Interviewer: What chemical problem does this site pose?

Designer: The target, a bacterial antibiotic biosynthesis monooxygenase, presents helices, loops and strands in which nonpolar side chains and exposed backbone lie among glutamates and lysines. Our nanobody has to cover the nonpolar surface while giving partners to the polar groups it shields from water. All structures and outcomes here are computed, with no experimental measurement behind them.

Interviewer: The target sequence is: MPVVVTAIFHPVEGKKDQLIEALQETMPAVHEEEGCLLYAIHDAQDGTVTMIEKWSSAEALDAHSKGSAVEALGKAVGPFISQPTTVTTMTPIAAGHAERGLL

The starting nanobody is: EVQLVESGGGLVQPGRSLTLSCAASGFTSSISMSGWYRQAPGKQRELVAAILDGVTTYADSVKGRFTISRDNAKNSIYLQMNSLRPEDTALYYCARLFFEGGYLTEIVWGQGTQVTVSS

Predicted structure:
């Protein structure tokens, strides 16, 4: 069962570009993890940065959360984050055409 | 469980300096960052300075005036505040930031120490 995640990062004042750069640098390692179907950075209009993720299973997400790639990511982004990251784990709900109604 | 105690706040005139100290005790987690936050009346609490593995970051409003440092032997962090301005007036909090899965999941706070910059 696929799992979708949104993680909202709250940048330190004036450090959003550095946060984005740090996220970009760690992307290749995360994309190589088994079960990673989407791990994509988004620049939000409210000044935050949202990672949108899709994992093939809850087990794949769990392995990611304990892996070396995410440990490296945390160290890289940590200096640029000012508030707890807002993380929401979600189950996709299919609607209409799969290409447009299923993430 | 980590516990944080701040000290060193006070009333000072503009242009003067203060050093804040924060002693930590208790349980140590695998990944954490140390920082100083401040909250002025009627404003949101904001990060002032942070340190992780020797890498420092500063809010733009304090860069070049404030320096964060860490003494691992004393399990303590410090904030050297130079060239203080009235807008630096705030309650200053020591914080330990915990990360899990690349996400900041918890901030542990001290009780705060008041810094007032006034002529």
């Amino acid at each position: 069962m696929p799992v979708v995640v949104t993680a909202i990062f709250h940048p330190v004042e004036g450090k959003k570009d550095q946060l984005i750069e740090a996220l970009q640098e760690t992307m290749p390692a995360v994309h190589e993890e088994e079960g990673c179907l989407l791990y994509a950075i988004h620049d939000a209009q409210d000044g935050t940065v949202t990672m949108i993720e899709k994992w093939s299973s809850a087990e794949a997400l769990d392995a990611h959360s304990k892996g070396s790639a995410v440990e490296a990511l945390g160290k890289a982004v940590g200096p640029f984050i000012s508030q707890p990251t807002t993380v929401t784990t979600m189950t996709p709900i299919a609607a209409g055409h799969a290409e447009r109604g299923l993430l | 469980e980590v516990q944080l105690v701040e000290s060193g706040g006070g009333l000072v005139q503009p242009g003067r300096s203060l050093t804040l100290s924060c002693a930590a005790s208790g349980f140590t987690s695998s990944i954490s960052m140390s920082g100083w936050y401040r909250q002025a009346p009627g404003k949101q609490r904001e990060l002032v300075a942070a340190i992780l593995d020797g890498v420092t970051t500063y809010a733009d409003s304090v860069k070049g005036r404030f320096t964060i440092s860490r003494d691992n032997a004393k399990n303590s962090i410090y904030l050297q505040m130079n060239s203080l301005r009235p807008e630096d007036t705030a309650l200053y909090y020591c914080a330990r930031l915990f990360f899990e899965g690349g996400y900041l999941t918890e901030i542990v706070w001290g009780q705060g120490t008041q810094v007032t910059v006034s002529s």

What is your verdict on S to M at position 34 of the binder: a help, a hindrance, or neither?

Designer: A predicted help, so this variant becomes the working design. Neither side chain at this CDR1 position keeps a steady hold on the target, though elsewhere binder S61 gains a backbone hydrogen bond to target E13. Methionine may fill space within the nanobody and support its loops, but the contacts don't establish that.

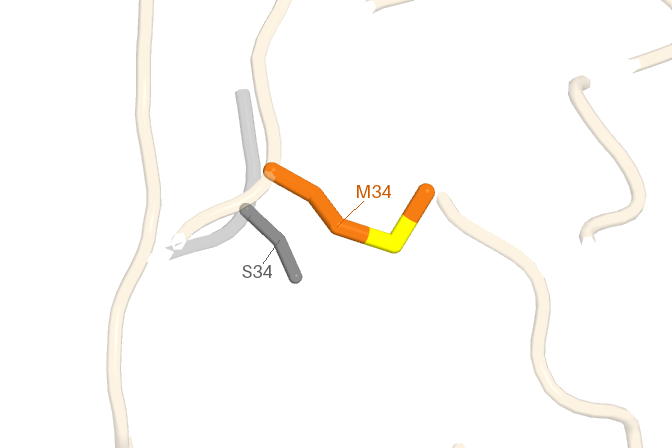
S to M at position 34, with the old side chain gray and the new one orange; target residues, blue in close-ups, are too distant to appear here. Dashes in these pictures mark polar contacts in a single prediction; a bond that most other predictions lack is treated as absent in the text.

Interviewer: Will the target be bound less tightly after F to D at position 99?

Designer: No, about equally tightly in the prediction, and the working design keeps F99. This CDR3 ring rests against target G78, whereas aspartate finds no lasting partner. Binder I31 and L52 gain contacts along the target helix, which may offset the loss.

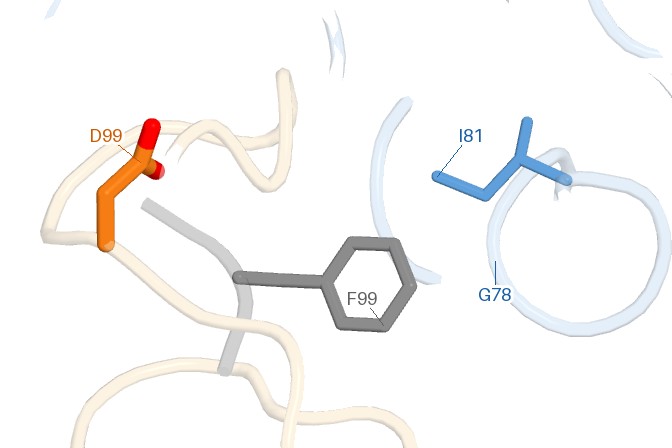
F to D at position 99, with target G78 and I81.

Interviewer: Which better describes the variant with L to I at position 104: stronger than the working design, or weaker?

Designer: A weaker binder, as modelled. In CDR3, L104 lies against target I81, Q83 and P84 and pairs its backbone with target T85. Isoleucine keeps that pairing but loses Q83 and a further hydrogen bond to T85. Both side chains are nonpolar, so I suspect branching next to the backbone fits less well.

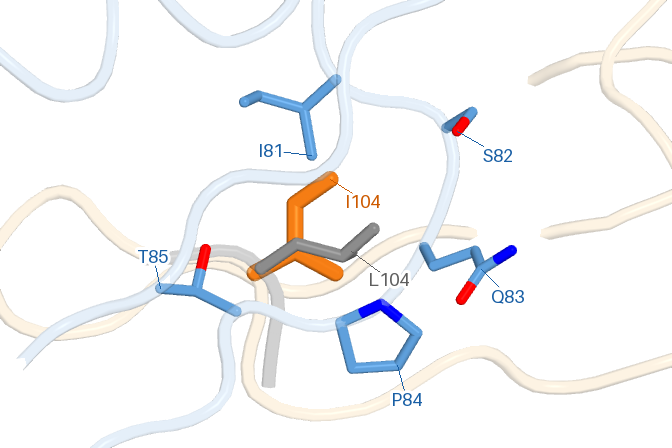
L to I at position 104, with target I81 through T85.

Interviewer: Would L to S at position 104 be a step backward?

Designer: Yes, predicted binding worsens. Serine preserves the hydrogen bonding to target T85 and still meets P84, but no longer reaches I81 or Q83. Backbone bonding apparently cannot make up for the missing nonpolar bulk.

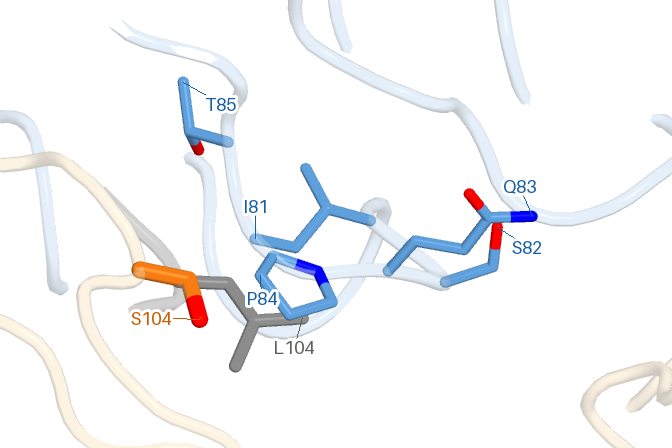
L to S at position 104, with target I81 through T85.

Interviewer: I only have budget for variants that improve binding. Does L to Q at position 104 qualify?

Designer: It doesn't; predicted binding drops sharply, and L104 stays. No reliable bound arrangement emerges, so there are no new contacts to compare. A polar amide may be costly to bury where leucine met target I81 and P84.

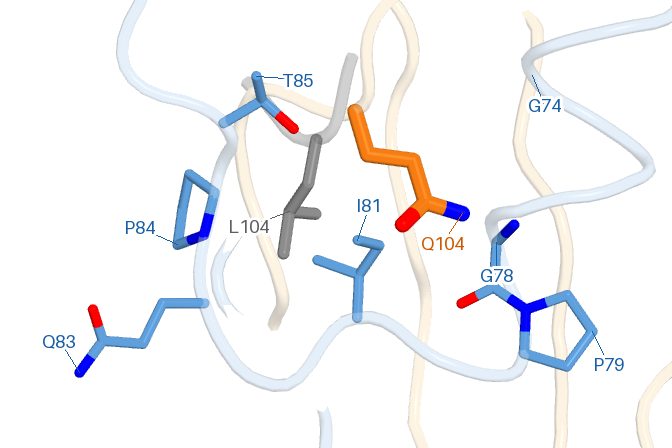
L to Q at position 104, with target residues including G78, I81, P84 and T85.

Interviewer: Is T to V at position 57 a help, a hindrance, or neither?

Designer: A hindrance to computed binding. T57 in CDR2 touches target P79 and hydrogen bonds to its backbone. Valine, similar in shape but without the hydroxyl, touches target K15, P79 and F80 and loses that bond. Backbone hydrogen bonds from binder Y58 and S61 to the target also go. The added packing seemingly fails to repay these polar losses.

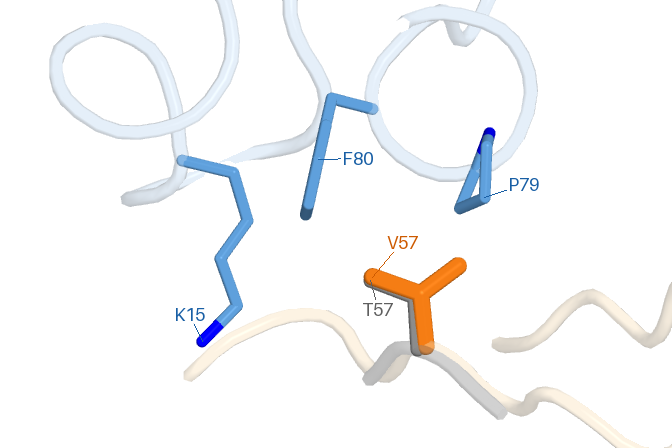
T to V at position 57, with target K15, P79 and F80.

Interviewer: Will the target be held less tightly after L to F at position 104?

Designer: No, it is predicted to be held far more tightly, and this becomes the working design. Phenylalanine keeps target I81 and the backbone pairing with T85, while trading Q83 and P84 for G74 and G78. Glycines have no side chain, so they leave a patch of helix exposed that plausibly suits a broad, flat ring. Binder I31, M33 and L52 also gain contacts, although T57 loses its hydrogen bond.

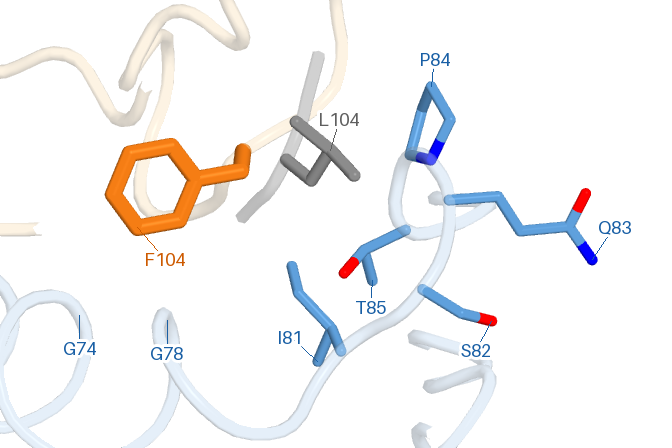
L to F at position 104, with target G74, G78 and I81 through T85.

Interviewer: Take L to H at position 52 together with F to I at position 99. A stronger binder or a weaker one?

Designer: A far weaker one, by prediction. In the working design, L52 of CDR2 leans on target K75, and F99 of CDR3 now covers target E71 and G74. The variant cannot be placed on the target with confidence. Disturbing both contacts with that helix may be too much, but neither mutation can be blamed alone.

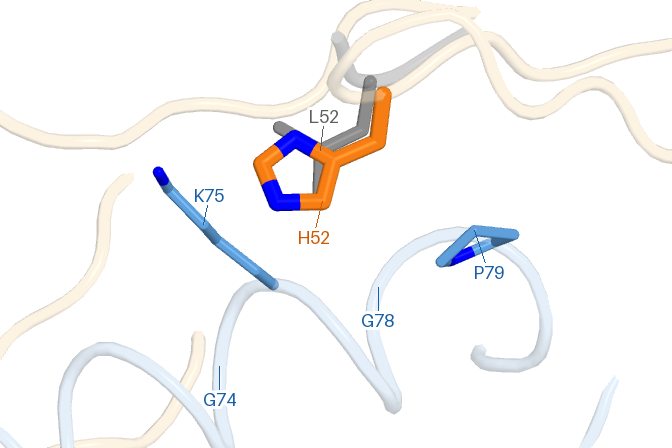
L to H at position 52, with target G74, K75, G78 and P79.

Interviewer: Would M to F at position 33, with L to Y at position 52, be a step backward?

Designer: Yes, modelled binding worsens greatly. M33 in CDR1 touches target G78 and I81; phenylalanine leaves I81 and spreads over G74, K75, G78 and P79. Tyrosine meets target K75 as leucine did. The nanobody shifts, and its framework Y37 loses a hydrogen bond to the backbone of target S82. Together, the rigid rings may be too bulky for the previous seating.

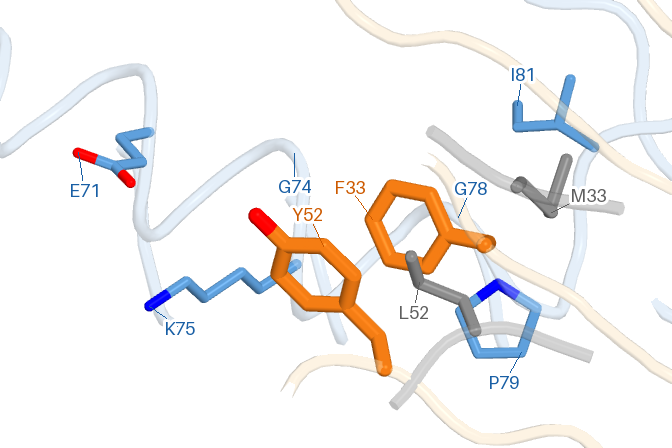
M to F at position 33 and L to Y at position 52, with target residues including K75, G78, P79 and I81.

Interviewer: Does L to I at position 52 earn a place in my budget?

Designer: It doesn't; predicted binding is essentially flat, so L52 stays. Isoleucine contacts target P79 instead of K75, and binder T57 regains its bond to the P79 backbone. It looks like an even trade between similar nonpolar side chains.

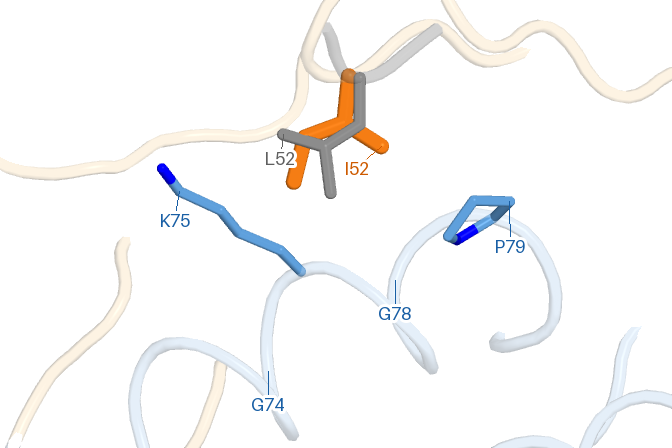
L to I at position 52, with target G74, K75, G78 and P79.

Interviewer: Your verdict on G to N at position 102?

Designer: A large hindrance, the prediction says. G102 in CDR3 only grazes target S65 and V70. Asparagine settles against V70, but neighbouring binder Y103 loses its hydrogen bond to target Y39, and binder M33 and F99 lose target I81 and E71, respectively. Glycine may allow a loop shape or close approach that a side chain disrupts.

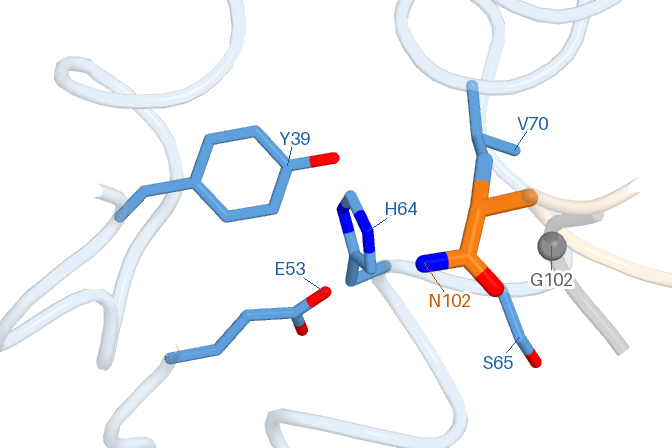
G to N at position 102, with target Y39, E53, H64, S65 and V70.

Interviewer: Will the target be bound less tightly after L to R at position 97?

Designer: Yes, far less tightly, as computed. L97 in CDR3 sits just at the edge of target I81, Q83 and P84. Arginine hydrogen bonds to the backbone of target G78 and I81, yet binder M33, L52 and F99 each lose packing. The new bonds probably don't pay for crowding a long, charged group into the interface.

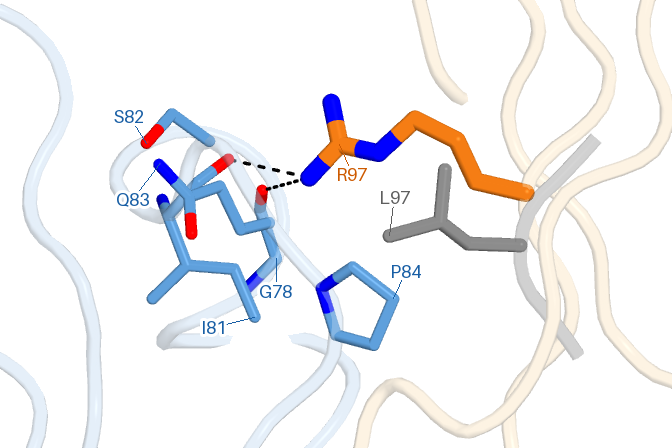
L to R at position 97, with target G78 and I81 through P84.

Interviewer: And L to G at position 97: stronger or weaker than the working design?

Designer: Much weaker in the prediction, so L97 stays. Glycine makes no lasting target contact, binder M33 comes away from target G78 and I81, and binder F99 leaves target E71. Alongside the arginine result, this suggests that leucine supports the surrounding side chains despite making little contact itself.

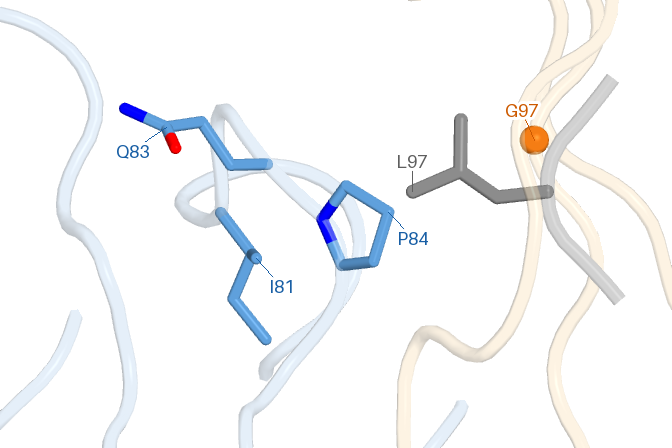
L to G at position 97, with target I81, Q83 and P84.

Interviewer: Would F to L at position 99, with E to K at position 106, set the binder back?

Designer: No, it is a predicted step forward, and both CDR3 mutations enter the working design. L99 touches target E71 and G74 as phenylalanine did. E106 only brushed target P84, and K106 has no steady partner. Binder T57 gains target V12 and K15 and the bond to the P79 backbone, while binder L47 loses V12. The loops may be seated better, but the local contacts don't explain the gain, and neither mutation can take sole credit.

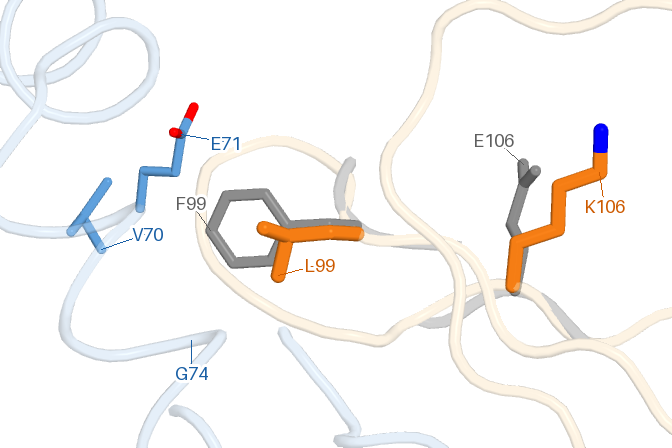
F to L at position 99 and E to K at position 106, with target V70, E71 and G74.

Interviewer: On the same budget, does G to M at position 102 qualify?

Designer: It doesn't; expected binding goes down. Where glycine skimmed the surface, methionine reaches target L61, H64 and S65. But binder M33 loses target G78 and I81, and binder L99 loses target E71. As with asparagine, a side chain here seems to gain local contact at the expense of the wider fit.

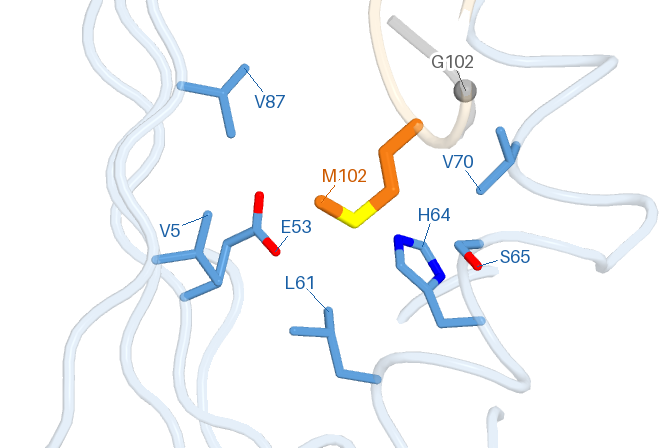
G to M at position 102, with target residues including L61, H64, S65 and V70.

Interviewer: What about F to L at position 104: help, hindrance, or neither?

Designer: A major hindrance to predicted binding, so F104 stays. Leucine retains target I81 and the backbone pairing with T85 but misses G78. Binder M33 also loses target I81, and binder L99 loses target G74. This reversal supports the idea that the ring helps seat the surrounding interface.

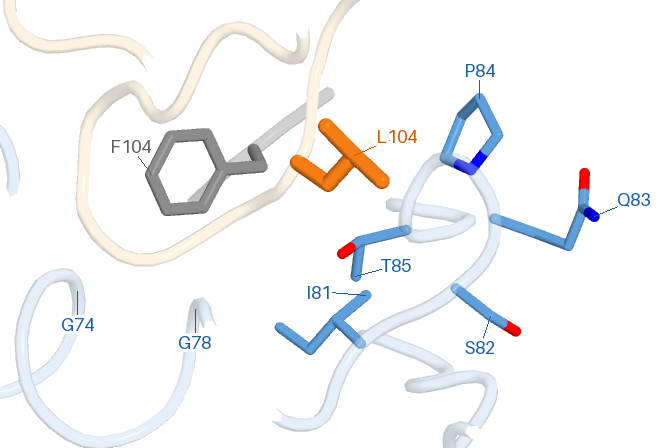
F to L at position 104, with target G74, G78 and I81 through T85.

Interviewer: Which design is best overall?

Designer: The one combining S to M at position 34, F to L at position 99, L to F at position 104 and E to K at position 106. It is predicted to bind far better than the start, with a confidently modelled interface.

Its sequence is: EVQLVESGGGLVQPGRSLTLSCAASGFTSSISMMGWYRQAPGKQRELVAAILDGVTTYADSVKGRFTISRDNAKNSIYLQMNSLRPEDTALYYCARLFLEGGYFTKIVWGQGTQVTVSS

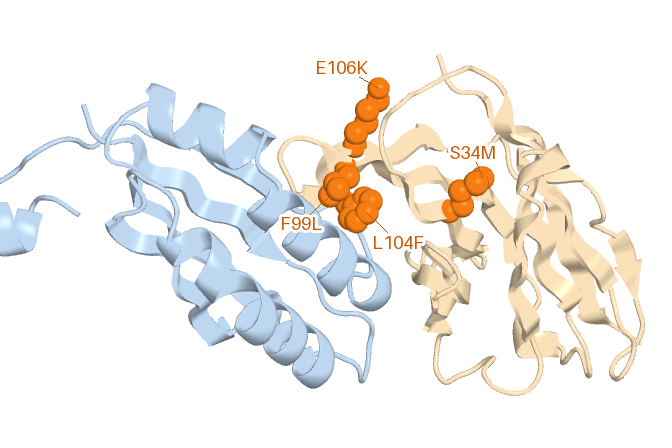
The whole final complex, with the target pale blue, the binder pale orange and side chains that differ from the start as orange spheres.

Interviewer: So what does this target want from a binder?

Designer: The predictions favor an interface centred on aromatic side chains in CDR3. Binder F104 covers target G78 and I81 while pairing its backbone with T85. Binder Y103, never varied, nestles among target A7, F9, V70, L73, T85 and V87 and hydrogen bonds to Y39 and E53.

Around that centre, they favor a binder with glycine at 102, leucine at 97, methionines at 33 and 34, leucine or isoleucine at 52, and threonine's hydroxyl at 57, with Y37 bonding to the target backbone. Leucine at 99 is favored in company with lysine at 106.

They argue against smaller or polar residues at 104, side chains at 102, arginine or an empty space at 97, and aromatic rings at both 33 and 52. A new contact tends to be a poor bargain here when it pulls the binder's other side chains off the target helix and I81.